# Editing a Nanobody Against a HigB Family Toxin

The target was a type II toxin-antitoxin system HigB family toxin from Bacteroidota, possibly a single domain of it.

Target sequence: MKVHLIKESTIDRFTLDHARSKSSFDEWLKKLKTAIWHSPADIRGSYPAADLLGNGSDRVIFDIGGNNYHMVCKYFFGPNRVHLSICWIGTHAEYTHLCRRGLQYPIYIY

Starting nanobody, numbered sequentially along the chain: QVQLQESGGGLVQAGGSLRLSCAASGSVSSLILAGWYRQAPGKQREFVAISMRNFIMYAGSVKGRFTISRDNAKNTVYLQMNSLEPEDTAVYYCNVGQGDDDYWGQGTQVTVSA

Predicted structure:
Amino acid sequence: MKVHLIKESTIDRFTLDHARSKSSFDEWLKKLKTAIWHSPADIRGSYPAADLLGNGSDRVIFDIGGNNYHMVCKYFFGPNRVHLSICWIGTHAEYTHLCRRGLQYPIYIY
Amino acid sequence: QVQLQESGGGLVQAGGSLRLSCAASGSVSSLILAGWYRQAPGKQREFVAISMRNFIMYAGSVKGRFTISRDNAKNTVYLQMNSLEPEDTAVYYCNVGQGDDDYWGQGTQVTVSA
Repeated sequence: MKVHLIKESTIDRFTLDHARSKSSFDEWLKKLKTAIWHSPADIRGSYPAADLLGNGSDRVIFDIGGNNYHMVCKYFFGPNRVHLSICWIGTHAEYTHLCRRGLQYPIYIY
Repeated sequence: QVQLQESGGGLVQAGGSLRLSCAASGSVSSLILAGWYRQAPGKQREFVAISMRNFIMYAGSVKGRFTISRDNAKNTVYLQMNSLEPEDTAVYYCNVGQGDDDYWGQGTQVTVSA
């Protein structure tokens, strides 16, 4: 199934405040356009470093620009498409604090 | 390093309001995260409110009643607590993140009487 990215403009807003991230997000987006996923495991086929959180959360963490930025997404495998919602984007330092509080699971700010 | 001083706790009747303050001092630079947690006797510490760059998040039990805010010029974090209920009775802790480090206040008691 092809992937539908919900609220892609969120990435544009982040890259305005973090200009060095733009090329890494553009590369991530190009790869997403060609992604075909049938199950959550296929996400790691497209993005080998992606972190599937488990625990029924339906969440995945993408590393953007190596370890510089992290994007928390929620996925839903629909009948015809995989819907991918951006829940949070931040720097590595922000992500470290987010995770110490377990907030990678409930956070959804977009 | 960073020292946190909480204030504004006390005894209040149900339906009342309190404003907690948390002043950060010492080697304060860029507070990545500011937050409030609370712990009632015999319970685990629970998340109340958190503020990062451009996002604020509240525990479901306080959403609509509590407001976190920051004054970056004073390095102070606030928690405005409205429509207080006896279930809000707890020790409230300020928390900030800077770099890779977390800092915690000693806590301030909030007691809401029926």

All structures and binding effects described here were computed predictions, not measurements.

## Step 1: Position 32

The first edit put tryptophan in place of the binder's Ile32, a CDR1 residue that lay against the target's helical Glu94 and His97. Predicted affinity decreased. Trp32 kept only the Glu94 contact, and the binder's Met52 shifted from the target's Glu94 to Trp88. The indole was probably too bulky to settle where isoleucine had.

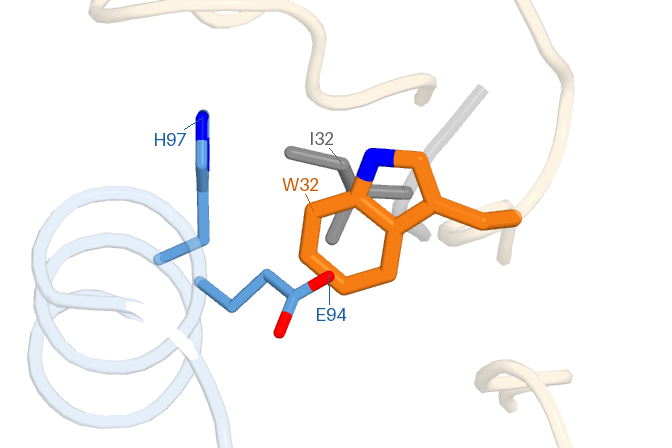
Tryptophan (orange) in place of Ile32 (gray) beside target Glu94 and His97 (blue), with the old binder laid onto the new pose. These views use one predicted model apiece and draw its polar contacts as dashes; the description keeps to bonds found in a majority of the models.

## Step 2: Positions 33, 97 and 101

The binder received phenylalanine in place of Leu33 in CDR1 and, in CDR3, valine in place of Gly97 and asparagine in place of Asp101. Leu33 had rested on the target's His97 and Arg101. The other two had grazed target His97, with Asp101 also near Arg100.

The result was a large predicted loss. No reliable pose emerged; crowding beside the target helix was plausible, but no single edit could be blamed.

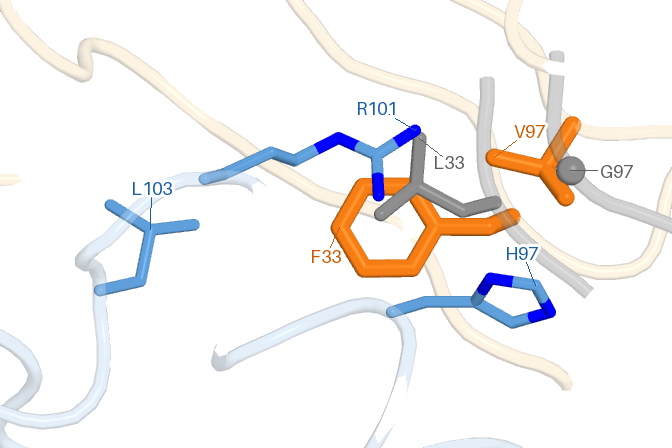
Phenylalanine in place of Leu33 and valine in place of Gly97, with target His97, Arg101 and Leu103.

## Step 3: Position 102

Glutamate went in place of the binder's Asp102, a CDR3 residue that hydrogen-bonded to the target's His97 and formed salt bridges with its Arg100 and Arg101. The predicted effect was neutral, and the edit was set aside. Glu102 retained only the bridge to Arg101, suggesting that this charge pairing mattered more than the full network.

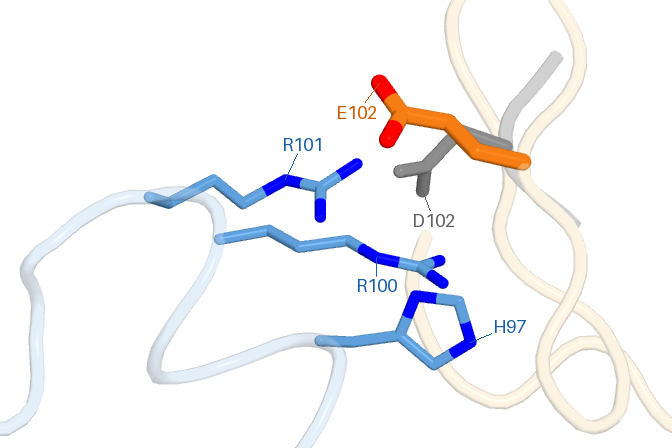
Glutamate in place of Asp102, with target His97, Arg100 and Arg101.

## Step 4: Position 97

Threonine was tried in place of the binder's Gly97, which had only brushed the target's His97. The variant ranked far lower and could not be placed with confidence. A branched side chain may have lacked room, or CDR3 may have needed a backbone shape that glycine adopts most easily.

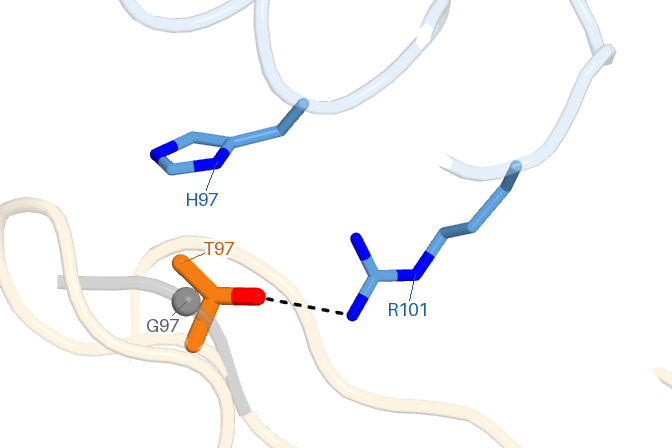
Threonine in place of Gly97, with target His97 and Arg101.

## Step 5: Positions 55, 56 and 102

This step put glycine in place of Phe55 and glutamate in place of Ile56 in the binder's CDR2, along with glutamate in place of Asp102. Phe55 had lain against the target's Trp88, Ile107 and Ile109, while Ile56 had no lasting contact. Asp102 had engaged target His97, Arg100 and Arg101.

The variant outperformed the starting design in silico, and all three edits were carried forward. Gly55 and Glu56 only skimmed the target's Ile109, and Glu56 its Tyr108 too, while Glu102 lay along and salt-bridged its Arg101. The binder's Met52 gained target Trp88 and Ile109, and framework Phe47 replaced Met57 against target Leu103.

Removing the ring may have let neighboring residues settle onto the hydrophobic surface. Since Glu102 alone had been neutral, the CDR2 pair was the likelier source of the gain, though its edits were not separated.

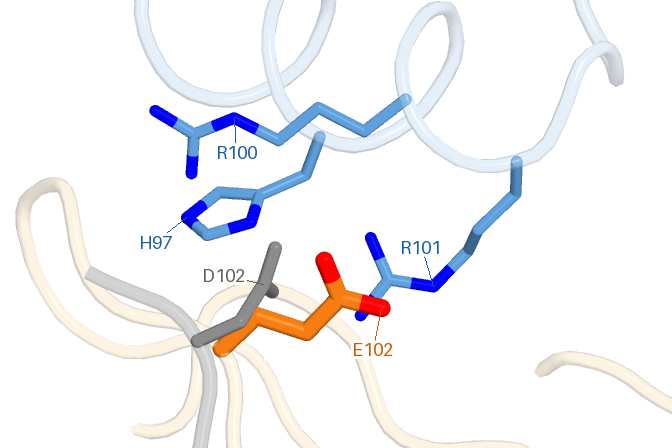
Glutamate in place of Asp102, with target His97, Arg100 and Arg101.

## Step 6: Positions 55, 96 and 102

The binder took tyrosine in place of both Gly55 and Val96, and leucine in place of Glu102. Gly55 had been just within reach of the target's Ile109, and Val96 of its Arg101, which Glu102 salt-bridged. Against the best design so far, the predicted effect was strongly negative. No dependable pose was found, and the added rings or the lost charge could have been responsible.

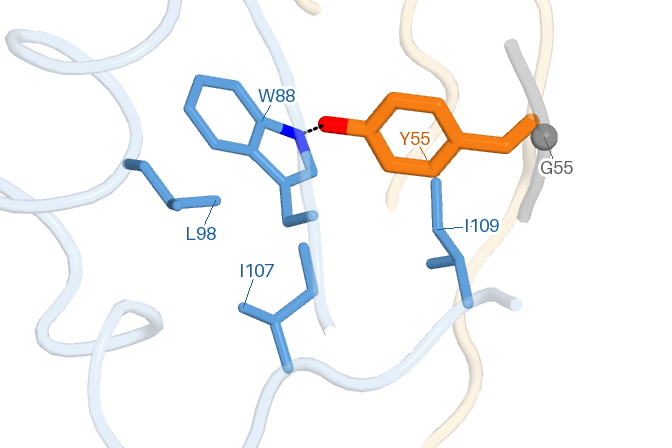
Tyrosine in place of Gly55, with target Trp88, Leu98, Ile107 and Ile109.

## Step 7: Position 102

Aspartate returned in place of the binder's Glu102, the partner of the target's Arg101. Predicted affinity was essentially unchanged, so glutamate stayed. Asp102 recovered the hydrogen bond to target His97 and the bridge to Arg100 while keeping Arg101, and the binder's Met52 left target Ile109. Either acid apparently suited this basic patch.

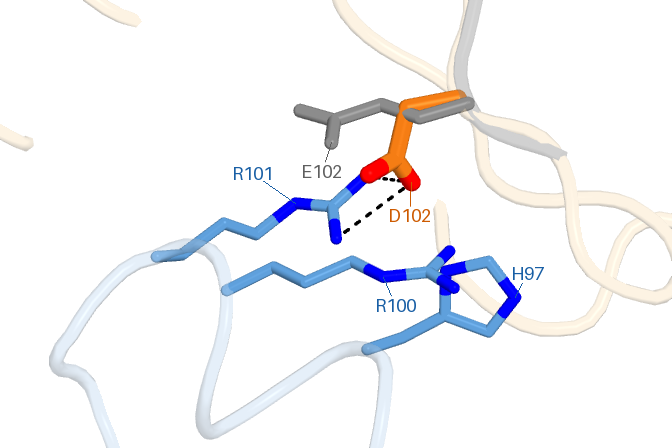
Aspartate in place of Glu102, with target His97, Arg100 and Arg101.

## Step 8: Position 101

Here glutamate stood in place of the binder's Asp101, which sat at the fringe of the target's His97 and Arg100. The variant ranked about level with the best design so far and was not kept. Glu101 remained just as peripheral, so its extra reach seemed to offer nothing.

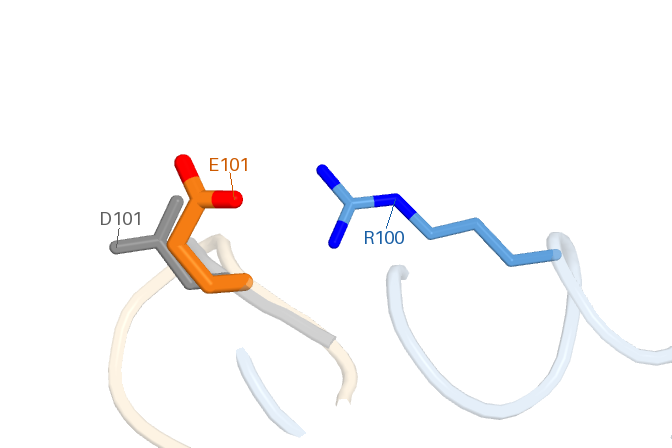
Glutamate in place of Asp101, with target Arg100.

## Step 9: Position 97

The next edit was aspartate in place of the binder's Gly97, then in faint contact with the target's His97 and Arg101. Predicted affinity decreased sharply.

Asp97 lay against and hydrogen-bonded to target His97 and formed a salt bridge with Arg101, while the binder's Ile32 lost target Glu94. These mostly attractive changes did not explain the result. With valine and threonine also appearing in large predicted losses, the likeliest reading was that this position needed glycine's small size or backbone freedom.

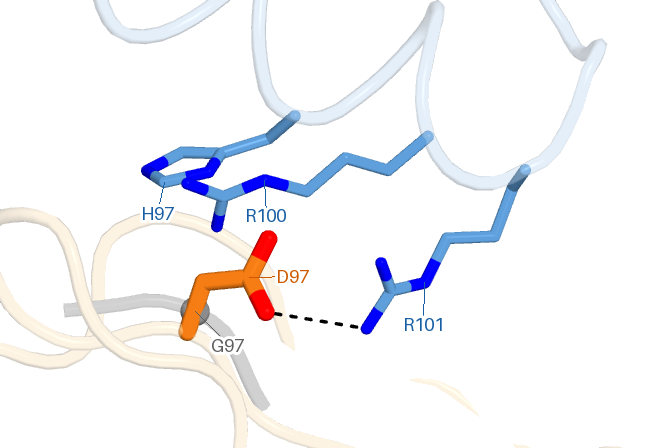
Aspartate in place of Gly97, with target His97, Arg100 and Arg101.

## Step 10: Positions 52, 96 and 98

The binder was given histidine in place of Met52 and tyrosine in place of both Val96 and Gln98. Met52 had touched the target's Trp88, Glu94 and Ile109; Val96 had grazed its Arg101, and Gln98 its His97. The combination underperformed by a wide margin in silico.

His52 hydrogen-bonded to target Trp88 and Glu94, Tyr96 brushed His97, and Tyr98 met Ala93, which also bonded to the binder's Gly99 backbone. The binder's Asn95 switched its hydrogen bond from target Arg101 to His97, while its Ile32 lost His97 and its Leu33 lost Arg101. The new bonds perhaps could not repay a disturbed fit along the helix.

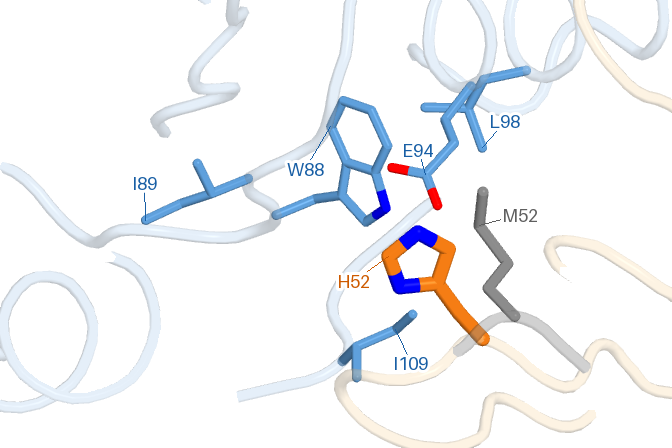
Histidine in place of Met52, with target Trp88, Ile89, Glu94, Leu98 and Ile109.

## Step 11: Position 101

Asparagine was introduced in place of the binder's Asp101, still marginal to the target's His97 and Arg100. There was no clear predicted gain or loss, and aspartate remained. Asn101 made the same faint contacts, so the charge appeared dispensable. This edit was therefore an unlikely cause of the loss in step 2.

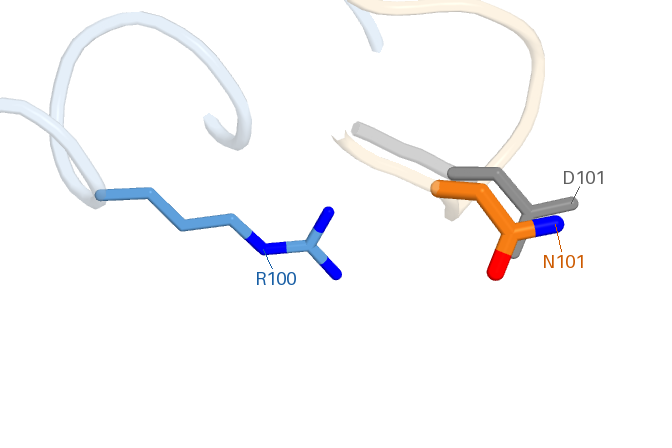
Asparagine in place of Asp101, with target Arg100.

## Step 12: Positions 33, 53 and 55

The binder edits were aspartate in place of Leu33, histidine in place of Arg53 and tyrosine in place of Gly55. Leu33 had leaned on the target's His97 and Arg101. In this design Arg53 only just reached target Glu94, as Gly55 did Ile109.

A large predicted loss followed, with no trustworthy pose. Burying a charge at position 33 may have been costly, but the three effects could not be untangled.

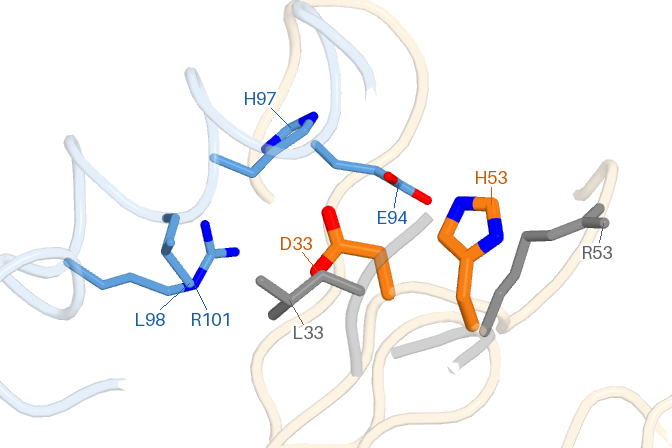
Aspartate in place of Leu33 and histidine in place of Arg53, laid onto the earlier design's pose, with target Glu94, His97, Leu98 and Arg101.

## Step 13: Position 55

Alanine in place of the binder's Gly55 added a methyl group where glycine had skimmed the target's Ile109. The variant ranked far lower, and its pose was unresolved. Size alone was a poor explanation, because the starting design had accommodated phenylalanine here. With Glu56 alongside, CDR2 may have taken a shape that depended on glycine.

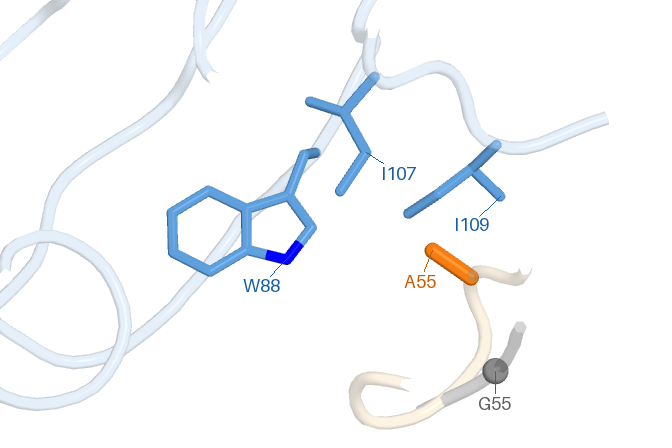
Alanine in place of Gly55, with target Trp88, Ile107 and Ile109.

## Step 14: Position 95

Valine was set in place of the binder's Asn95, which hydrogen-bonded to the target's Arg101 from the base of CDR3. Predicted affinity increased, and this variant became the best design so far.

Val95 made no persistent target contact. However, the binder's framework Trp104 now met target Arg101, its Glu102 lay against Arg100, and its Asn54 hydrogen-bonded to Tyr110. The binder's Leu33 gave up target Arg101, and its Met52 and Met57 gave up Ile109. The benefit was probably indirect: valine favors strand geometry and may have steadied the loop's base while letting the arginine settle against other partners.

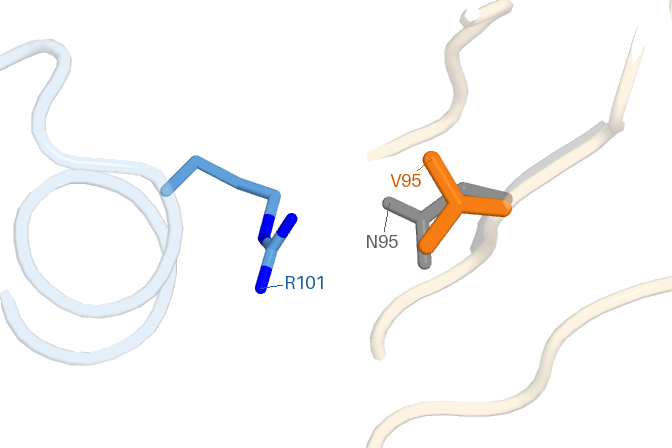
Valine in place of Asn95, with target Arg101.

## Step 15: Positions 52, 54 and 99

The binder received isoleucine in place of Met52, phenylalanine in place of Asn54 and serine in place of Gly99. Met52 had touched the target's Glu94. Asn54 had hydrogen-bonded to the target's Ile89 backbone and to Tyr110, lying against Ile109 and Tyr110. Gly99 had made a backbone hydrogen bond to target His97.

The predicted effect was negative. Ile52 moved to target Trp88 and Leu98, Phe54 spread across Thr10, Arg13, Phe14, Ile89 and Ile109, and Ser99 preserved the backbone bond. The binder's Arg53 added a salt bridge to target Asp17 and closer contact with Glu94. Broader contact may not have compensated for Asn54's hydrogen bonds, though no edit was isolated.

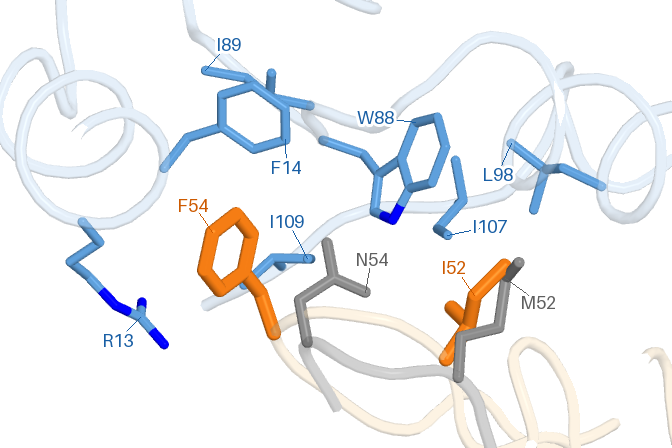
Phenylalanine in place of Asn54 and isoleucine in place of Met52, with target Arg13, Phe14, Trp88, Ile89, Leu98, Ile107 and Ile109.

## Step 16: Positions 50, 53 and 56

The binder's CDR2 took valine in place of Ile50, asparagine in place of Arg53 and proline in place of Glu56. Ile50 had rested on the target's Leu103, and Glu56 had grazed its Ile109. Arg53 had lain against target His18, hydrogen-bonded to the Ile89 backbone and salt-bridged Glu94.

In silico, the variant underperformed heavily. Val50 kept target Leu103, Asn53 managed only a hydrogen bond to Glu94, and Pro56 had no stable contact; the binder's Ile32 gained target Ala93. Losing arginine's reach and charge was a plausible cause, as was proline's constraint on the loop.

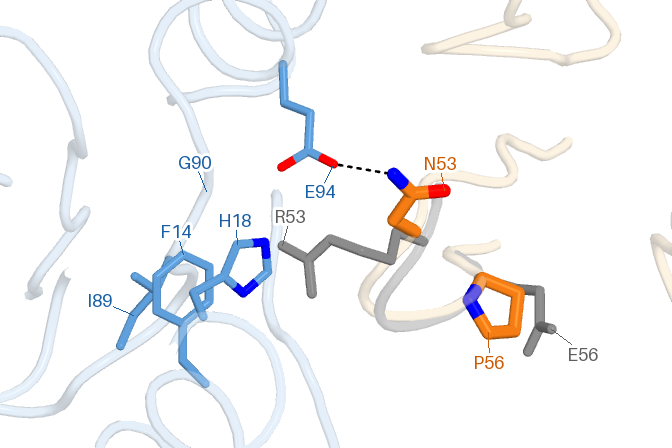
Asparagine in place of Arg53 and proline in place of Glu56, with target Phe14, His18, Ile89, Gly90 and Glu94.

## Step 17: Positions 33, 50 and 102

The binder carried proline in place of Leu33, phenylalanine in place of Ile50 and aspartate in place of Glu102. Leu33 had contacted the target's His97 and Ile50 its Leu103, while Glu102 lay against target Arg100 and Arg101, salt-bridging the latter.

The predicted loss was large, and no credible pose remained. Because the two acids had been interchangeable earlier, backbone strain from proline or crowding from phenylalanine seemed more likely.

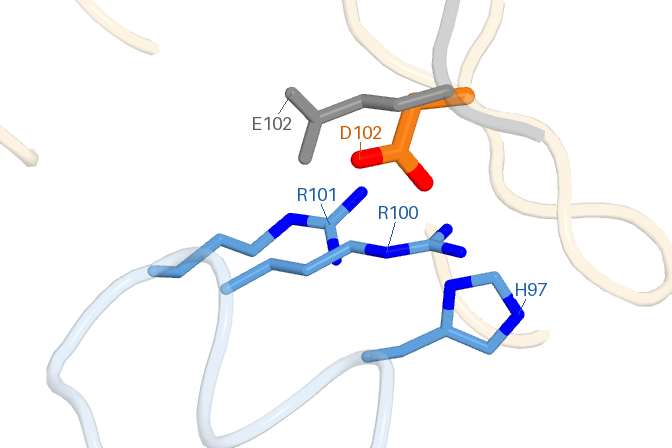
Aspartate in place of Glu102, with target His97, Arg100 and Arg101.

## The final design

The best design overall came from step 14 and differed from the start at Gly55, Glu56, Val95 and Glu102. It showed a large predicted gain over the starting nanobody, with moderate confidence in the modeled interface.

Final sequence: QVQLQESGGGLVQAGGSLRLSCAASGSVSSLILAGWYRQAPGKQREFVAISMRNGEMYAGSVKGRFTISRDNAKNTVYLQMNSLEPEDTAVYYCVVGQGDDEYWGQGTQVTVSA

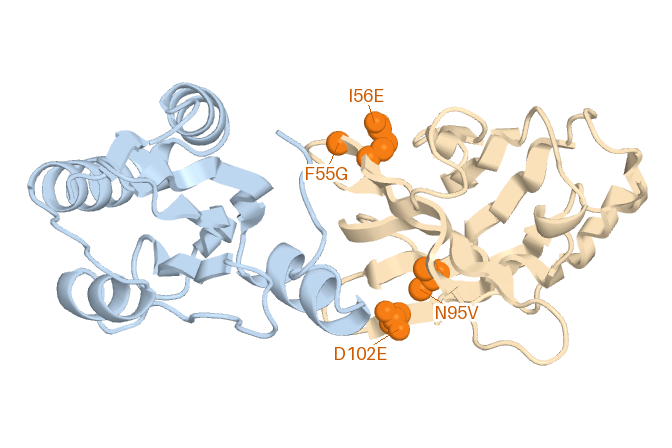
The whole final complex, with the target pale blue, the binder pale orange and the side chains that differ from the start as orange spheres.

## What the predictions favored

Along the target helix, the predictions favored aliphatic binder residues at 32 and 33 against Glu94 and His97, and backbone hydrogen bonds from binder Gly99 and Asp100 to His97 and Arg100. The target's Arg101 suited either acid at binder position 102, with framework Tyr37 and Trp104 alongside.

Elsewhere, the binder's Phe47, Ile50 and Met57 supplied hydrophobic cover for the target's Leu103, Pro106 and Ile107, and its Met52 rested on Glu94. Binder Arg53 and Asn54 provided hydrogen-bond donors for the target's Ile89 backbone, also engaging Glu94 and Tyr110, respectively, though neither was tested alone.

The predictions also favored binder residues with little direct contact: valine at 95, glycine at 97, and glycine at 55 beside Glu56. Position 101 tolerated aspartate, glutamate or asparagine. They argued against tryptophan at 32, against replacing either of those glycines, and against trusting extra contacts as a sign of higher predicted affinity.